Engineer: How does this starting antibody Fv sit on its target, a transcriptional repressor from Opitutae?

Target: MIAATHSNHPIATVAAATPRTSPLQEARACIRQAKMRITKPRIAIIESLLQHKGPISIERIHHDVGAAVCDLVTVYRCLAAFETLNIVRRSYSHNGTCLYELSLGRDRHYHIVCKACGETERLDYSPVEGVERMLQDRGYTQISHVIEFFGVCAACQKTSSRAHGIKTGKSKRLIVATPSH

Starting design: VH: EVQLVESGPALVKPTQTLTLTCSFSGFSLDVPGMGVSWIRQPPGKALEWLALIQYMDEEDYITYSSSLKTRLTISKDTSKSQVVLTMTNMDPVDTATYYCARVPPTEYDDELYFDLWGRGTLVTVSS VL: QPVLTQPPSASGTPGQRVTISCSGSSSNIGSSDVSWYQQVPGTAPKLLIYGNNQRPSGVPDRFSGSKSATSASLAISGLQSEDEADYYCAAYDEDLDESSVFGGGTKLTVL

Analyst: Structures and binding changes here are all computed, not measured. Numbering is sequential along each chain; H: and L: mark the antibody's heavy and light chains, and unprefixed residues are the target's.

CDR-H3 lies along a loop and the adjoining helix. H:Tyr108 rests against Thr39, Lys40 and Ile43, while H:Asp109 forms salt bridges with Arg32 and Arg37 and hydrogen-bonds to the Ile38 backbone. H:Asp57 also pairs with Arg32, L:Asp33 with Lys40, and L:Glu94 with Arg42.

Engineer: Tell me whether H:p.Tyr108Gln affects binding.

Analyst: It seems to: predicted binding weakens. Glutamine cannot be placed confidently, so its contacts are uncertain, but it probably lacks the broad surface tyrosine lays across Thr39, Lys40 and Ile43.

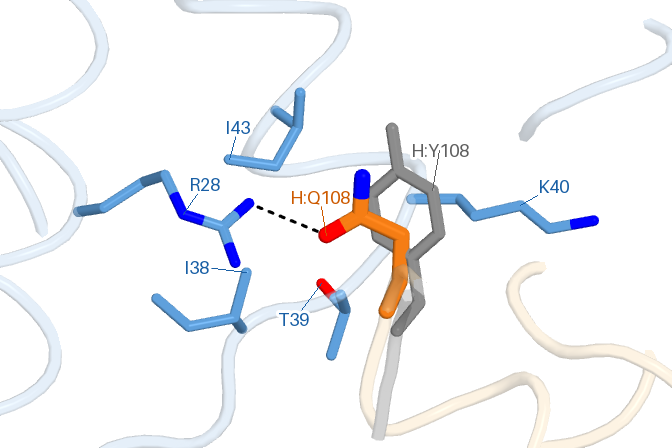
H:p.Tyr108Gln near Thr39, Lys40 and Ile43, with the old side chain gray, the new one orange and target residues blue. Each close-up shows one of several predicted models, with close polar atoms joined by dashes; the discussion ignores those that don't recur across predictions.

Engineer: Should I prioritize L:p.Glu98Asp?

Analyst: No particular reason; predicted binding is about unchanged. This CDR-L3 glutamate has no stable contact, whereas aspartate touches Arg37 and pairs with Arg42. Those gains bring no clear benefit, so glutamate stays.

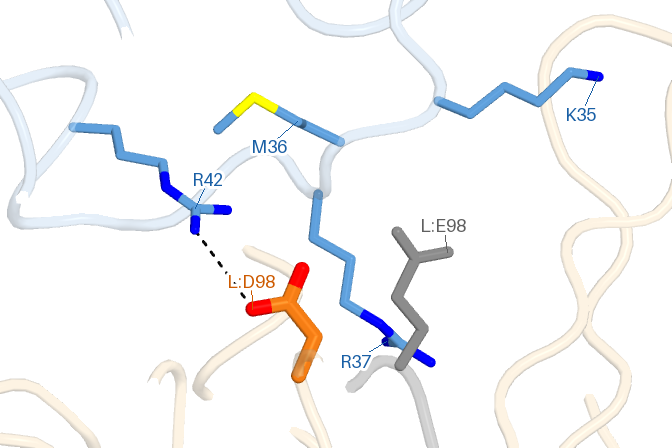
L:p.Glu98Asp with Lys35, Met36, Arg37 and Arg42.

Engineer: Tell me if H:p.Asp109Glu compromises binding.

Analyst: It doesn't; it is predicted to strengthen it, and this becomes the running best. Both salt bridges and the Ile38 hydrogen bonds persist as the pose shifts, though packing on Ile38 goes. The extra methylene may let the acid reach the arginines more comfortably.

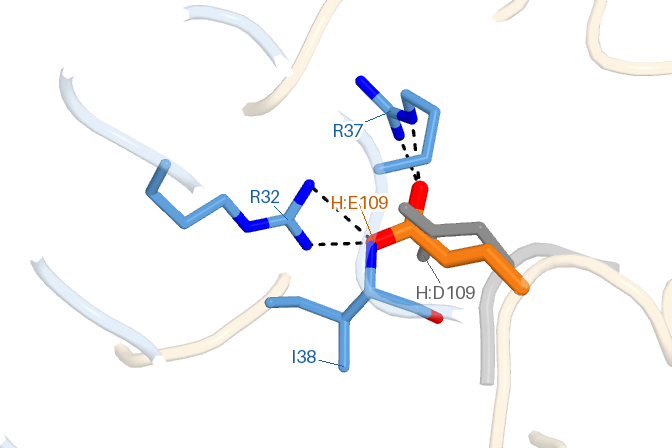
H:p.Asp109Glu with Arg32, Arg37 and Ile38.

Engineer: Does L:p.Glu94Met weaken or strengthen the association?

Analyst: It strengthens it in the prediction, and is carried forward. In the running best, this CDR-L3 glutamate pairs with Arg77. Methionine instead nestles against Pro41, Thr74 and Cys78, the pose shifts, and H:Gln54 regains a hydrogen bond to Arg37. This helical patch seems to suit a flexible nonpolar side chain better than a charge.

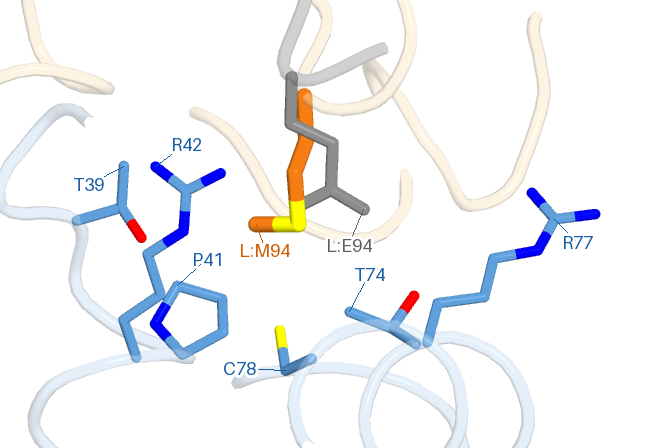
L:p.Glu94Met with Pro41, Thr74, Arg77 and Cys78.

Engineer: Does H:p.Tyr61Val + L:p.Ser26Thr + L:p.Asp97Gln affect binding?

Analyst: It doesn't appear to in the prediction, so none is kept. In CDR-H2, valine retains tyrosine's contact with Arg32 and adds Arg37. In CDR-L1, threonine trades a backbone hydrogen bond to Thr74 for a hydrogen bond to Arg77. L:Gln97, like the aspartate, only grazes the target. Elsewhere, a salt bridge to Arg28 forms and one to Lys40 breaks, so gains and losses may cancel.

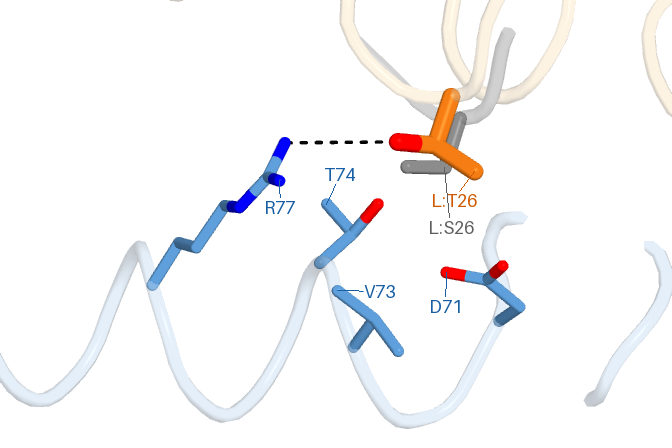
L:p.Ser26Thr with Asp71, Val73, Thr74 and Arg77.

Engineer: Is H:p.Tyr61Trp worth prioritizing?

Analyst: Not particularly; expected binding is much the same, and tyrosine stays. The larger ring still leans on Arg32 and also reaches Lys35 in a shifted pose, but extra bulk seems to earn little here.

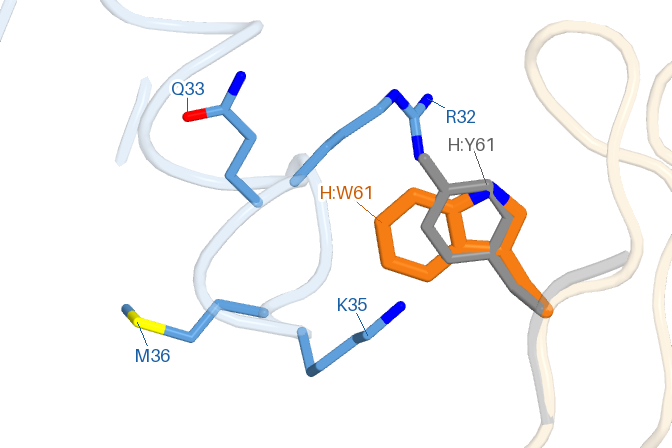
H:p.Tyr61Trp near Arg32 and Lys35, with the old binder overlaid on the new pose.

Engineer: Does H:p.Asp110Ser compromise binding?

Analyst: No, predicted binding is intact, though the running best stands. This CDR-H3 serine keeps aspartate's Thr39 contact and hydrogen bond to the Lys40 backbone. Packing on Lys40 goes, as do light-chain contacts with Lys40, Thr74 and Cys78. A small hydrogen-bonding side chain apparently suffices without the charge.

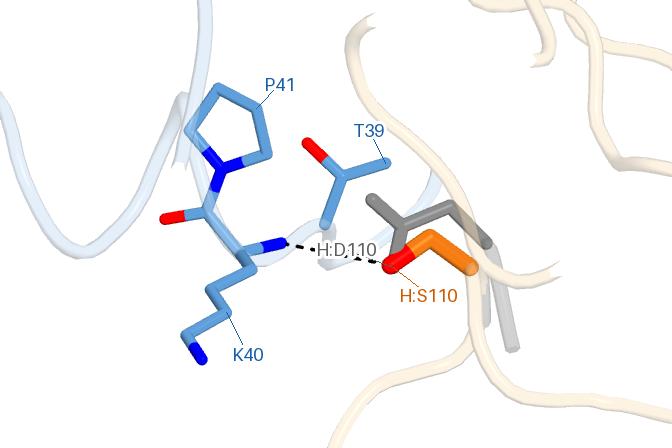
H:p.Asp110Ser with Thr39, Lys40 and Pro41.

Engineer: Does L:p.Ser31Leu weaken or strengthen the association?

Analyst: It weakens it in the model and is dropped. The CDR-L1 serine brushes Pro41, Val69, Cys70 and Thr74. Leucine presses against Pro41, while L:Ser26 loses its backbone hydrogen bond to Thr74. The bulk may displace the loop.

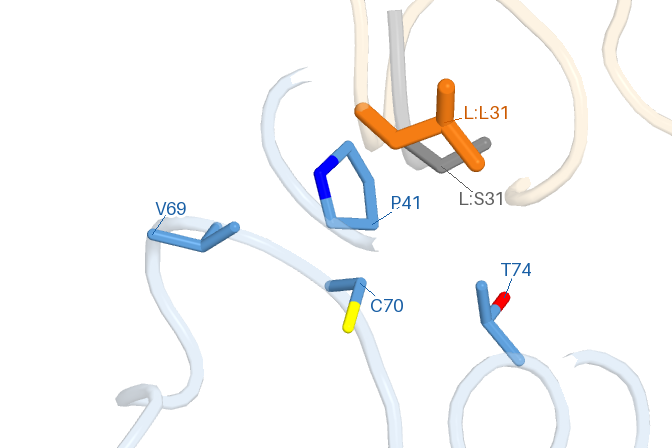
L:p.Ser31Leu with Pro41, Val69, Cys70 and Thr74.

Engineer: Tell me whether H:p.Glu109Asp + H:p.Glu111Leu + L:p.Gly30Arg affects binding.

Analyst: It seems to: predicted binding weakens greatly, so all are discarded. H:Asp109 keeps the Arg32 salt bridge but loses the one to Arg37, and H:Leu111 gives up a faint touch on Lys40. L:Arg30 gains a hydrogen bond to the Ala67 backbone. The pose shifts, bringing L:Glu98 to Met36 and Arg37 but separating L:Asp33 from Lys40. Undoing the earlier gain at H:109 probably contributes, as may losing negative charge against a basic surface, but the blame cannot be apportioned.

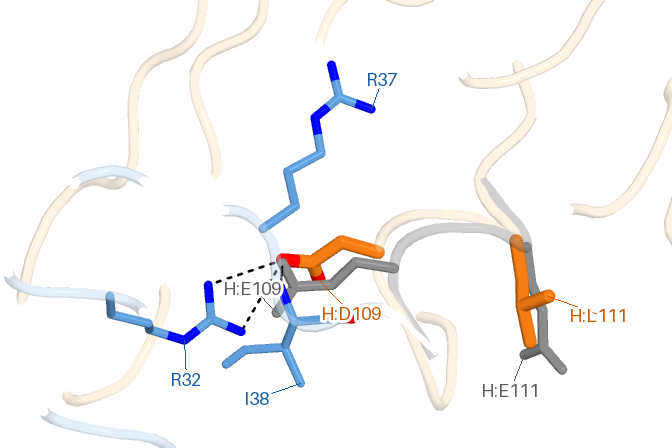
H:p.Glu109Asp + H:p.Glu111Leu near Arg32, Arg37 and Ile38, with the old binder overlaid on the new pose.

Engineer: Should I prioritize H:p.Glu109Gln?

Analyst: No, deprioritize it; predicted binding falls. Glutamine keeps the Ile38 hydrogen bonds but forfeits both salt bridges, and a new one between L:Asp97 and Arg37 does not make up for it. Since the shapes are so similar, the charge probably matters.

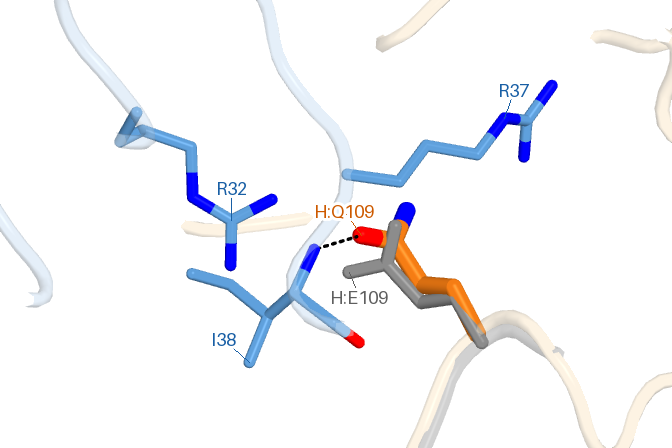
H:p.Glu109Gln near Arg32, Arg37 and Ile38, with the old binder overlaid on the new pose.

Engineer: Tell me if H:p.Met56Ile + L:p.Gly30Tyr + L:p.Ser31Ala compromises binding.

Analyst: It doesn't; modelled binding strengthens, and all three join the running best. In CDR-H2, isoleucine settles against Arg32, which methionine only skimmed. L:Tyr30 covers Cys70 and Asp71 and hydrogen-bonds to the Ala67 backbone, where glycine hardly made contact. L:Ala31 keeps serine's light contacts, and L:Ser26 gains a hydrogen bond to Asp71. Fuller packing plausibly helps, though no mutation can be credited alone.

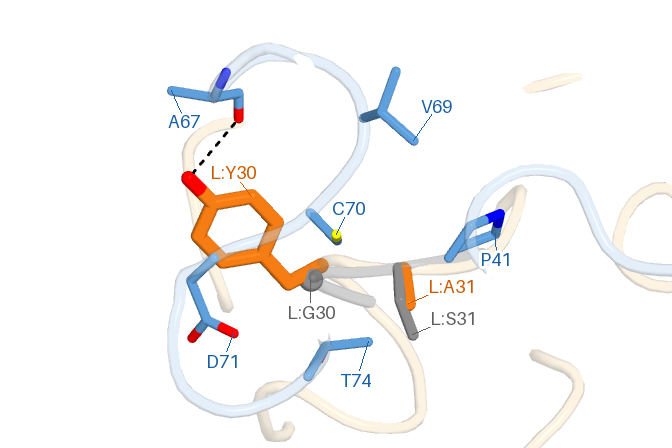
L:p.Gly30Tyr + L:p.Ser31Ala with Pro41, Ala67, Val69, Cys70, Asp71 and Thr74.

Engineer: Does H:p.Tyr108Glu weaken or strengthen the association?

Analyst: It weakens it sharply in the prediction, so tyrosine stays. Glutamate leaves Thr39 and Ile43 and scarcely reaches Lys40. The pose shifts, costing H:Glu109 its backbone-to-backbone hydrogen bond with Ile38 and H:Glu111 a salt bridge with Lys40. Even beside a lysine, charge seems a poor substitute for the ring.

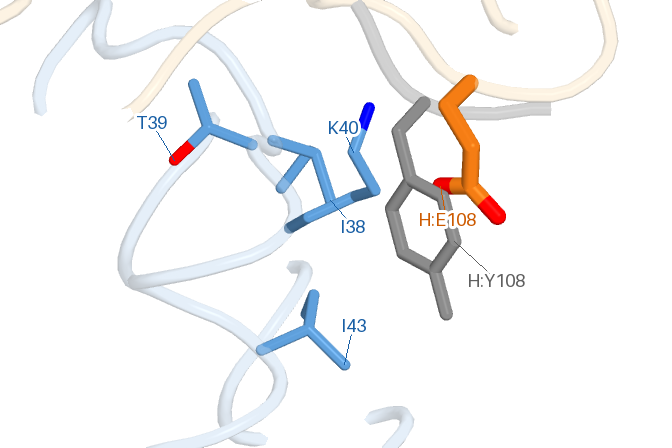
H:p.Tyr108Glu with Ile38, Thr39, Lys40 and Ile43.

Engineer: Does L:p.Asp97Asn affect binding?

Analyst: The prediction suggests not, and aspartate stays. The pose shifts, but neither residue holds a lasting target contact at this CDR-L3 position, which may explain why the charge is dispensable.

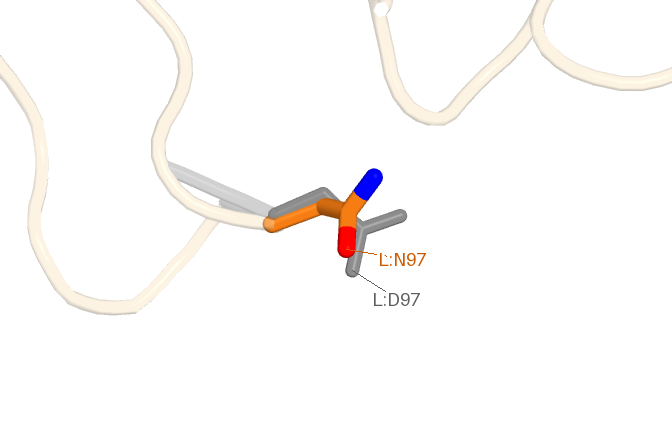
L:p.Asp97Asn, with no target residue close enough to draw.

Engineer: Should I prioritize H:p.Tyr108Thr?

Analyst: No; expected binding falls, and the running best stands. Threonine touches Lys40 but loses Thr39 and Ile43. In the shifted pose, H:Tyr61 gains contacts with Lys35 and Arg37 while other heavy-chain contacts with Arg32 and Arg37 go. Like glutamine and glutamate, threonine probably cannot cover tyrosine's patch.

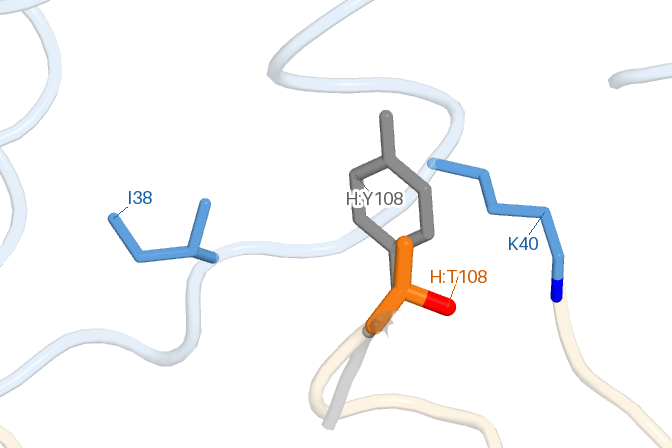
H:p.Tyr108Thr near Ile38 and Lys40, with the old binder overlaid on the new pose.

Engineer: Does L:p.Met94Glu compromise binding?

Analyst: Yes, predicted binding is severely compromised, so methionine stays. It now lies against Arg42 and Cys78. Glutamate forms a salt bridge with Arg42 but loses Cys78, and as the pose shifts, hydrogen bonds from L:Tyr92 to Arg42 and L:Ser26 to Asp71 disappear. Again, nonpolar packing seems worth more here than an ion pair.

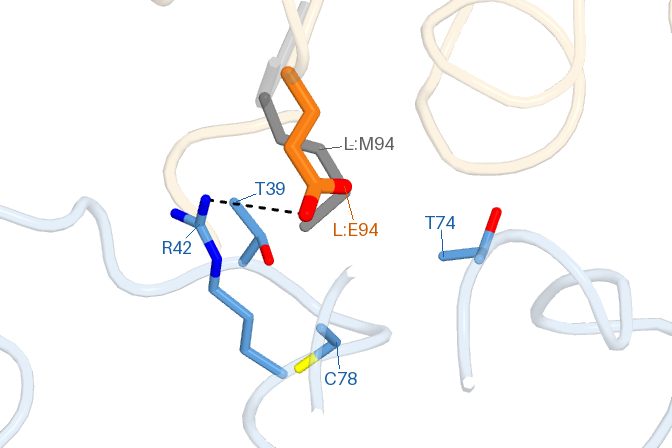
L:p.Met94Glu with Thr39, Arg42, Thr74 and Cys78.

Engineer: Which design is best overall?

Analyst: The one carrying H:p.Met56Ile + H:p.Asp109Glu + L:p.Gly30Tyr + L:p.Ser31Ala + L:p.Glu94Met. It is predicted to bind far better than the start, with a confidently modelled interface.

Final design: VH: EVQLVESGPALVKPTQTLTLTCSFSGFSLDVPGMGVSWIRQPPGKALEWLALIQYIDEEDYITYSSSLKTRLTISKDTSKSQVVLTMTNMDPVDTATYYCARVPPTEYEDELYFDLWGRGTLVTVSS VL: QPVLTQPPSASGTPGQRVTISCSGSSSNIYASDVSWYQQVPGTAPKLLIYGNNQRPSGVPDRFSGSKSATSASLAISGLQSEDEADYYCAAYDMDLDESSVFGGGTKLTVL

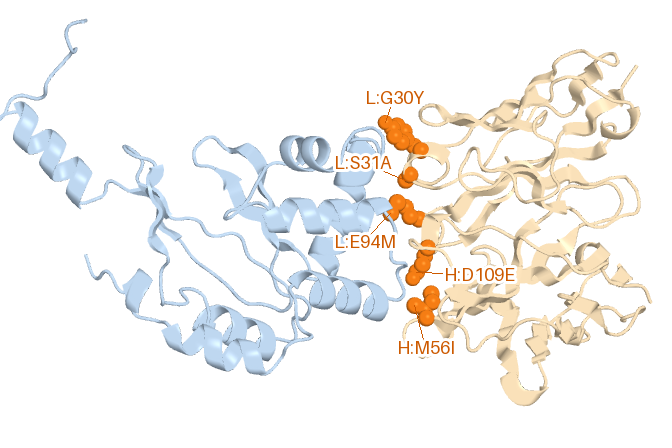
The final complex, with the target pale blue, the binder pale orange and side chains that differ from the start as orange spheres.

Engineer: What does this target want from a binder?

Analyst: The predictions favor well-placed acids alongside close packing. H:109 prefers glutamate, which in the final design pairs with Arg32, rests on Arg37 and hydrogen-bonds to the Ile38 backbone. Other acids meet Lys40, Arg42 and Arg77. Keep tyrosine at H:108 across Thr39, Lys40 and Ile43, and methionine at L:94 against Arg42 and Cys78. H:Ile56, L:Tyr30 and L:Ala31 are favored as a set, while H:61, H:110, L:97 and L:98 tolerate the changes tried.

Avoid smaller polar residues at H:108, a shortened or neutralized acid at H:109, and leucine's bulk at L:31. However basic this surface looks, the predictions disfavor glutamate at H:108 and L:94, where packing seems to count for more.